Side-chain swaps in a minibinder against a glycerol uptake antiterminator

The target is the glycerol uptake operon antiterminator regulatory protein from Lacticaseibacillus.

Target sequence: MQLQDVVAANPVIAGIQDDKGLNAALTADVKVVFTLYGSILNIGDIVAQLKAAKKIVFVDVDLVEGLASRPSAVEFIAKTTDADGILSSKGHLLAVARQKKMLTVHRFFLIDSRTLYTMQRQYDVGHADMIDVMPGIMPQAVSWITHETDVPLISSGLISTKEAIMADLAAGATGISTTNTTLWQN

Starting binder sequence: MSIKERYFKKFEREFEELEERKEELGPKYDELEEALFFFKYLILSAFDEEEAEIIDELKKEYIKRL

The predicted pose of the binder on its target:
Amino acid sequence: MQLQDVVAANPVIAGIQDDKGLNAALTADVKVVFTLYGSILNIGDIVAQLKAAKKIVFVDVDLVEGLASRPSAVEFIAKTTDADGILSSKGHLLAVARQKKMLTVHRFFLIDSRTLYTMQRQYDVGHADMIDVMPGIMPQAVSWITHETDVPLISSGLISTKEAIMADLAAGATGISTTNTTLWQN
Amino acid sequence: MSIKERYFKKFEREFEELEERKEELGPKYDELEEALFFFKYLILSAFDEEEAEIIDELKKEYIKRL
Repeated sequence: MQLQDVVAANPVIAGIQDDKGLNAALTADVKVVFTLYGSILNIGDIVAQLKAAKKIVFVDVDLVEGLASRPSAVEFIAKTTDADGILSSKGHLLAVARQKKMLTVHRFFLIDSRTLYTMQRQYDVGHADMIDVMPGIMPQAVSWITHETDVPLISSGLISTKEAIMADLAAGATGISTTNTTLWQN
Repeated sequence: MSIKERYFKKFEREFEELEERKEELGPKYDELEEALFFFKYLILSAFDEEEAEIIDELKKEYIKRL
């Protein structure tokens, strides 16, 4: 089963930013977890707990304390954790993860309109399985991107209501990532 | 100290300060925590120091309005 099919069937992705989020995710009705915290000292244990709970686990390598934005950061995650995939804003790191047969999510920040014009060029470096677009409060941007590319899209960032989730899904997002544990319940 | 390491330390302090105010803030704590995390995510992914500083100023303005 492809990643996009798993996400489409369970579109709310748990973004965990601390141990409180980790503990909630272990028992929540989510299938995919984005690990958005940790350090070189504990990332293996965080991932192991999630894998024992049968989750599909991504690590955002940009957010692991102690790692630089270099290929060895991805190699470290691959060797020391059972993570299913890598999330990063850096296409060259996603290329490394792809070579290691990990799942890949390319994160983009819509800080200004230039991101929209350069997104394809940046995406072409890593060829990620899905893209993640932030912030998730701009469903018109989600709609525009999904008309420009066939790459499945996850919307994330500043999503605090079910209305925001539904707006992004209606705009064409395949999934939604949120750190708000109240939104992980059906 | 790298840009990334500097901002890790800065956000560690900001999250600690926010948590100390958790009881005072009540339900608003969750909204502020989510906003703080969003800007941490953006800054740690910044390509250079100028971009990180712009995002940090946007964070300050956004949080003031919450």

All structures and binding effects described here are computed predictions, and none has been measured.

Design 1. The Y62L mutant is predicted to bind the target about as well as the starting design. Tyr62, in the binder's third helix, only grazes the target's Leu158, and leucine makes no lasting contact, so little seems to be at stake. The starting design remains the current lead.

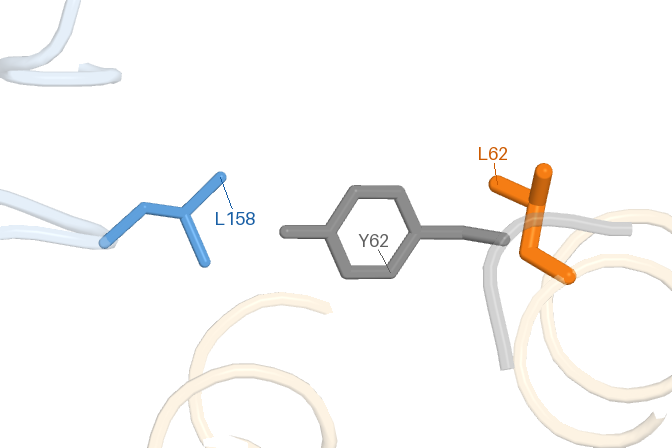
Y62L beside target Leu158, with the old side chain in gray, the new one in orange and target residues in blue. Dashes in these pictures mark polar contacts in a single prediction; the text follows the consensus of the predictions, so the two can differ.

Design 2. With S45G in place, the binder is expected to bind much as before. Ser45, in its second helix, hydrogen-bonds to the target's Arg107 and rests against Phe109. Glycine instead bonds through its backbone to the target's Ser89 and Lys90, which may offset the missing side chain. The swap is not kept.

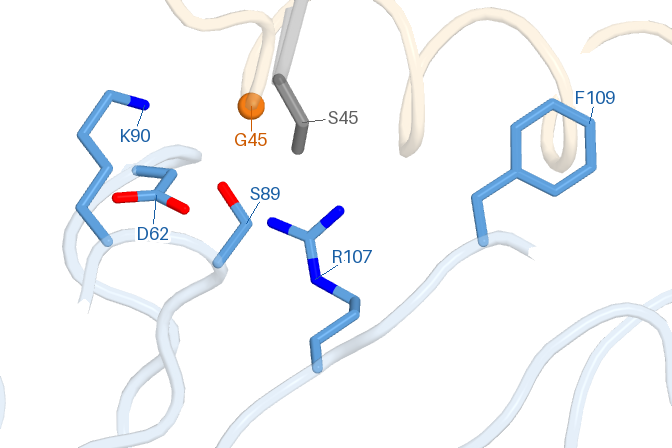
S45G with target Asp62, Ser89, Lys90, Arg107 and Phe109.

Design 3. Y41R leaves predicted affinity far higher. Tyr41, in the binder's second helix, lies against the target's Leu36, Asp60, Leu63, Arg107 and Met134, hydrogen-bonding to Asp60 and Arg107. Arginine retains only the two leucine contacts. Elsewhere, binder Phe38 reaches target Phe109, binder Leu42 reaches target Met134, and binder Lys4 bonds to the backbone of target Val64. Arginine's own contacts do not explain the gain, but replacing a rigid ring with a flexible chain may let its neighbors settle better. This design becomes the current lead.

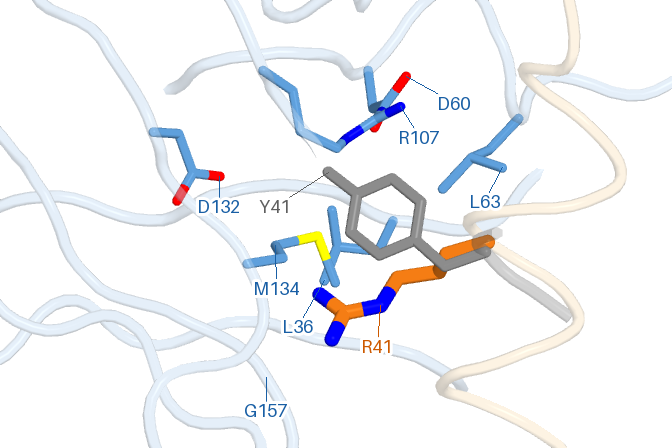
Y41R with target Leu36, Asp60, Leu63, Arg107 and Met134.

Design 4. Following R41L, modelled binding is reduced. Leucine keeps the contact with the target's Leu63 but trades Leu36 for Met134, while binder Phe38 loses target Phe109 and Gly157. Although arginine's partners here are nonpolar, a shorter, branched hydrocarbon apparently cannot stand in for it. Arg41 stays.

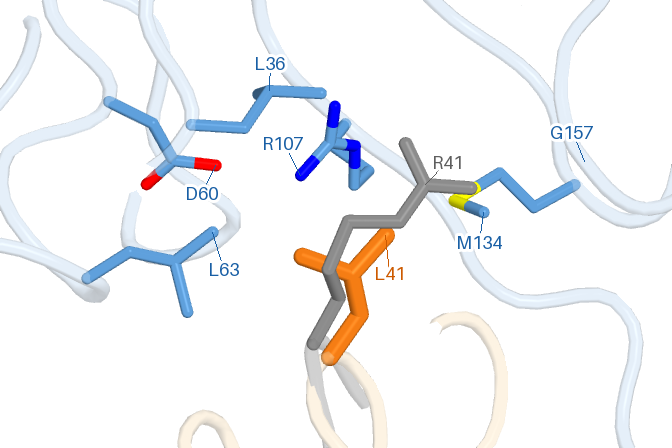
R41L with target Leu36, Leu63, Met134 and Gly157.

Design 5. S45Q is computed to be strongly unfavorable. In the current lead, Ser45 fits against the target's Asp62, hydrogen-bonds to Arg107, and bonds through its backbone to Ser89 and Lys90. Glutamine engages only Ser89, and binder Phe47 parts from target Lys90. The longer side chain probably does not fit this polar site.

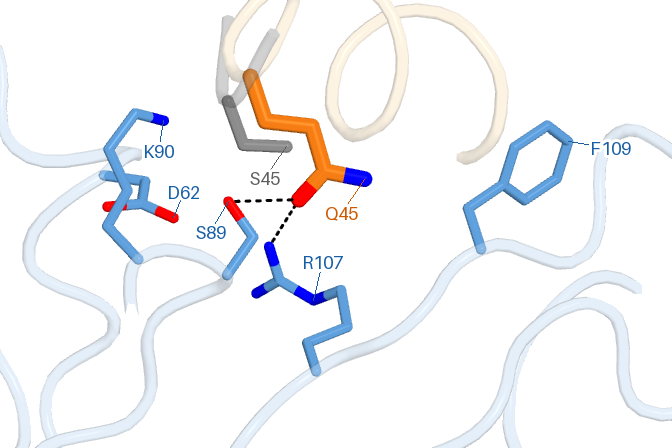
S45Q with target Asp62, Ser89, Lys90 and Arg107.

Design 6. The I55W mutant is expected to bind about as avidly as the current lead. Ile55, in the binder's third helix, touches the target's Phe109, whereas tryptophan meets Ile111. Binder Glu34 gains a hydrogen bond to the backbone of target Ile159, but binder Phe38 and Leu42 lose some packing. The changes seem to cancel, and isoleucine stays.

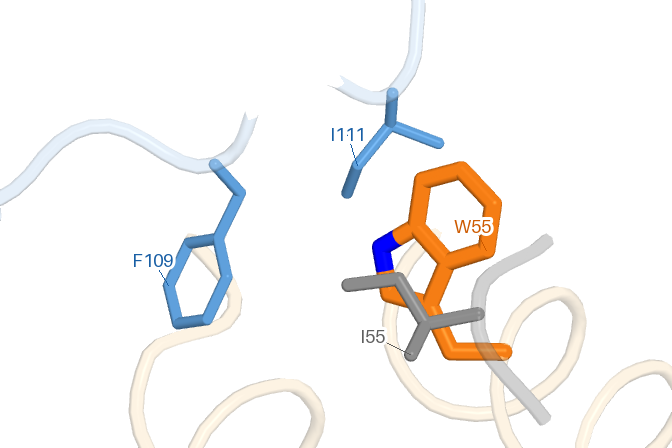
I55W with target Phe109 and Ile111.

Design 7. With S45E in place, the binder is predicted to bind far worse. Glutamate forms salt bridges with the target's Lys90 and Arg107 and a hydrogen bond to Ser89, but it also brings negative charge close to Asp62. The binder shifts on the target, and serine's backbone bonds disappear. Repulsion and added bulk plausibly outweigh the salt bridges.

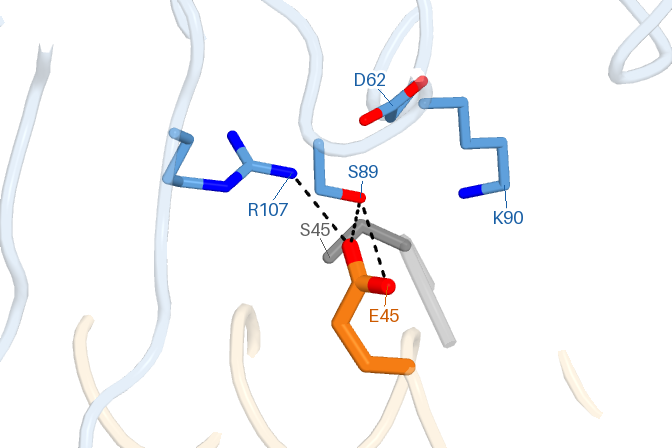
S45E with target Asp62, Ser89, Lys90 and Arg107.

Design 8. R41P leaves computed affinity far lower. Proline still touches the target's Leu63 but not Leu36, and binder Phe37, one turn earlier, loses target Leu36 and Thr179. Proline lacks the amide hydrogen that a helix uses for its backbone bonding, so it may distort this stretch of the binding surface.

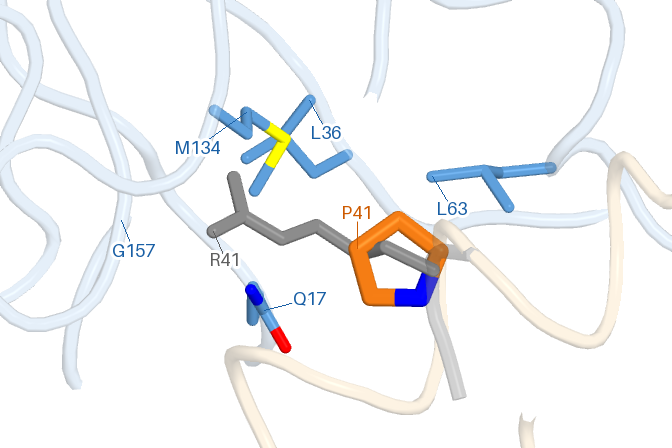
R41P with target Gln17, Leu36 and Leu63.

Design 9. Following F37H, predicted binding is reduced. Phe37, in the binder's second helix, spans the target's Gln17, Leu36 and Thr179, while histidine reaches only Gln17. The smaller, more polar ring seems a poorer cover for this partly hydrophobic patch.

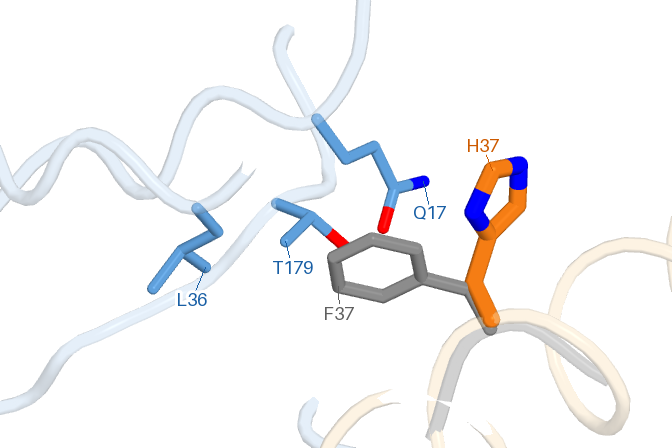
F37H with target Gln17, Leu36 and Thr179.

Design 10. F8Y is modelled as unfavorable. Phe8, in the binder's first helix, leans on the target's Leu63 and Glu65. Tyrosine hydrogen-bonds to the backbone of both but gives up the packing against Leu63, and binder Lys4 loses its bond to target Val64. The new bonds may not repay these losses and the cost of taking a hydroxyl out of water.

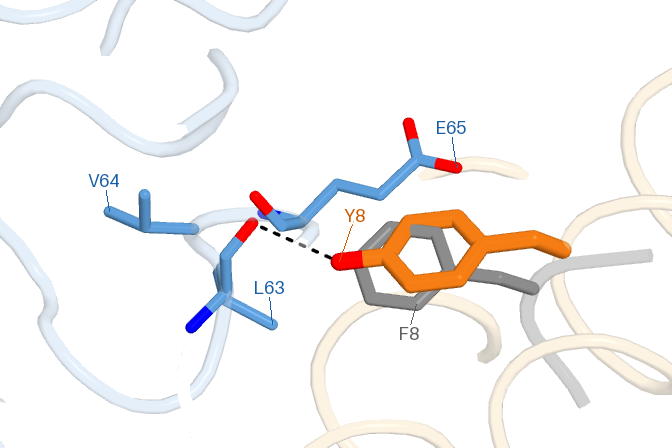
F8Y with target Leu63, Val64 and Glu65.

Design 11. The F38H mutant is predicted to bind less avidly than the current lead. Phe38, in the binder's second helix, nestles among the target's Phe109, Met134, Pro135, Gly157 and Leu158. Histidine keeps all but Phe109, yet its ring nitrogens are probably ill suited to such nonpolar surroundings.

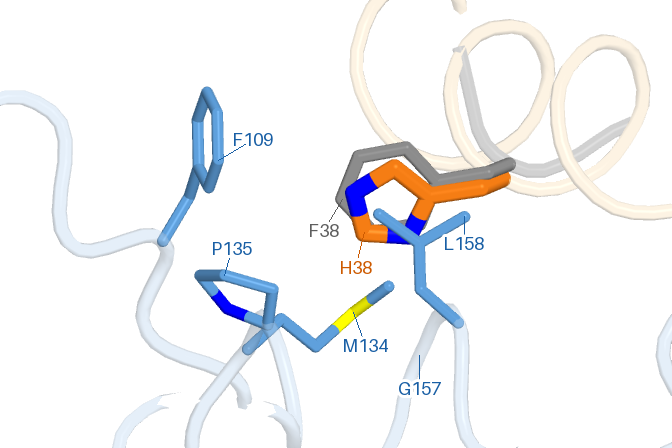
F38H with target Phe109, Met134, Pro135, Gly157 and Leu158.

Design 12. With S45H in place, the binder is expected to bind far worse. Histidine loses serine's bonds to the target's Lys90 and Arg107, but hydrogen-bonds to Asp60, Asp62 and Ser89 and presses against several neighbors. Meanwhile binder Phe37 loses target Leu36 and Thr179, and binder Phe38 loses target Phe109. As with glutamine and glutamate, a larger residue here appears to disturb the fit elsewhere.

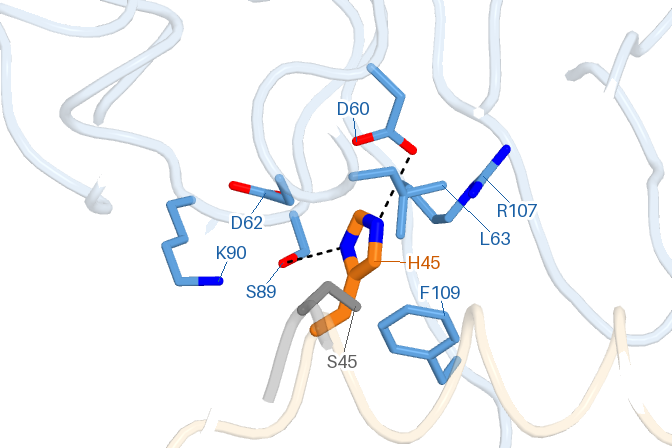
S45H with target Asp60, Asp62, Ser89, Arg107 and Phe109.

Design 13. E34I leaves predicted affinity lower. At this position in the binder's second helix, both glutamate and isoleucine touch the target's Leu158, although binder Tyr62 loses its contact with that leucine. The contacts offer little explanation for the decline.

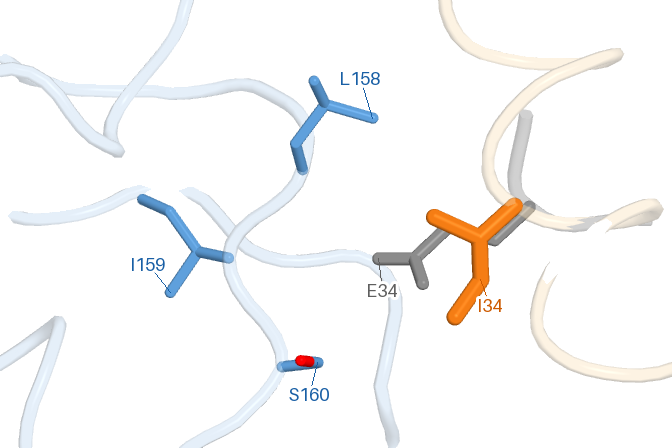
E34I with target Leu158, Ile159 and Ser160.

Design 14. Following L42V, computed binding is enhanced. Leu42, in the binder's second helix, contacts the target's Phe109 and Met134, and valine keeps only Phe109. A lost contact does not itself explain a gain, but the smaller side chain may make room for binder Arg41, which now touches target Met134. This design, carrying Y41R and L42V, becomes the current lead.

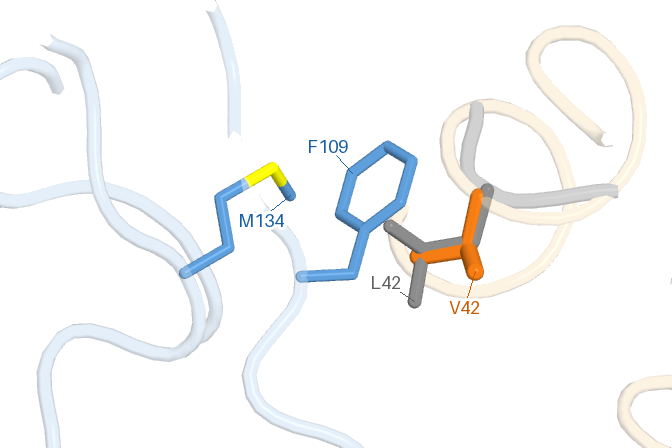
L42V with target Phe109 and Met134.

Design 15. F47D is predicted to be unfavorable. Phe47, in a binder loop, lies against the target's Lys90. Aspartate replaces this packing with a salt bridge, and binder Arg41 loses target Met134. Much of a lysine side chain is hydrocarbon, and covering it may be worth more here than pairing with its charge.

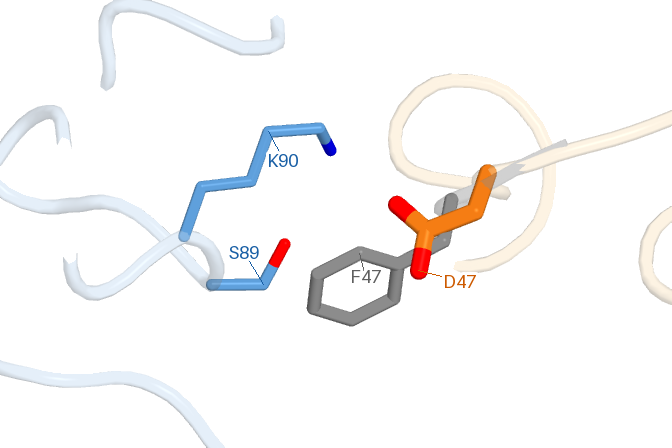
F47D with target Ser89 and Lys90.

Design 16. The F37V mutant is expected to bind far less avidly than the current lead. Like histidine, valine keeps the target's Gln17 and loses Leu36 and Thr179. The losses also extend to the first helix, where binder Phe8 leaves target Leu63 and Val64, and binder Lys4 loses a bond to the backbone of target Val61. A large ring at position 37 may help seat the whole binder.

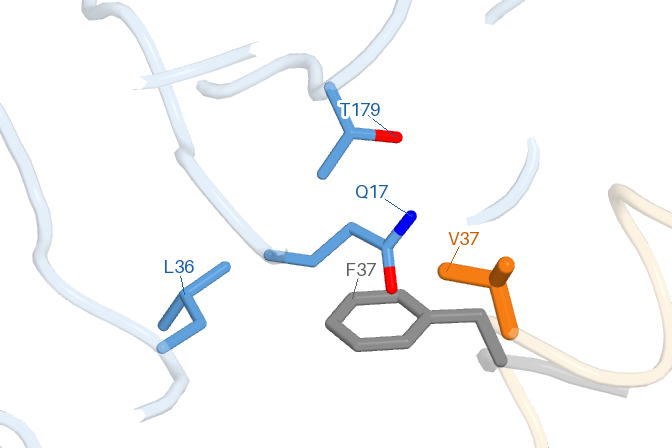
F37V with target Gln17, Leu36 and Thr179.

Design 17. With F38L in place, the binder is predicted to bind worse. Leucine retains phenylalanine's contacts with the target's Met134 and Leu158 but misses Pro135 and Gly157. Taken with F38H, this suggests that the site needs a side chain that is both broad and nonpolar.

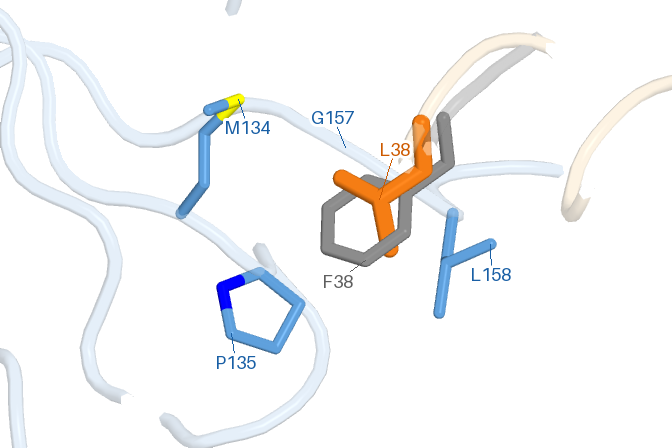
F38L with target Met134, Pro135, Gly157 and Leu158.

The best overall is design 14, which carries Y41R and L42V. Its interface is modelled with confidence, and it is predicted to bind far better than the starting design.

Final binder sequence: MSIKERYFKKFEREFEELEERKEELGPKYDELEEALFFFKRVILSAFDEEEAEIIDELKKEYIKRL

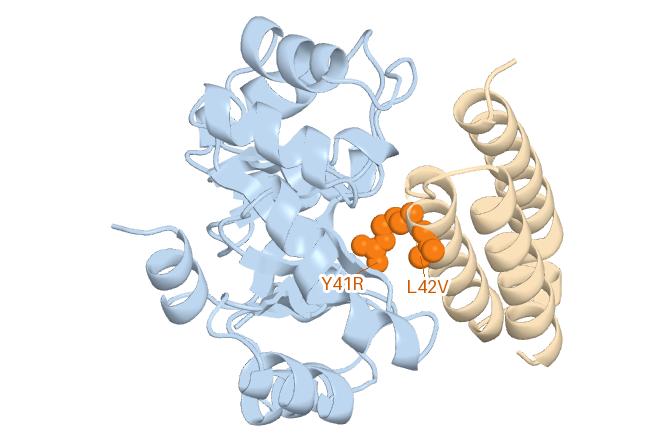
The final complex, with the target in pale blue, the binder in pale orange, and the Y41R and L42V side chains as orange spheres.

The predictions favor an interface built mainly on the binder's second helix. Phenylalanine is preferred at position 37, over the target's Gln17, Leu36 and Thr179, and at 38, against the target's Met134, Pro135, Gly157 and Leu158. Binder position 41 does best with long, flexible arginine, and 42 with compact valine. Position 45 needs a small residue, serine or glycine, beside the target's Asp62, Ser89, Lys90 and Arg107.

Around this core, the favored binder keeps Lys4 bonded to the target backbone, Phe8 on target Leu63, Glu34 against target Leu158 and Phe47 against target Lys90. Binder positions 55 and 62 tolerate the swaps tried. The predictions argue against bulk at 45, proline or leucine at 41, smaller or more polar residues at 37 and 38, and trading the packing at 8 or 47 for a hydrogen bond or salt bridge.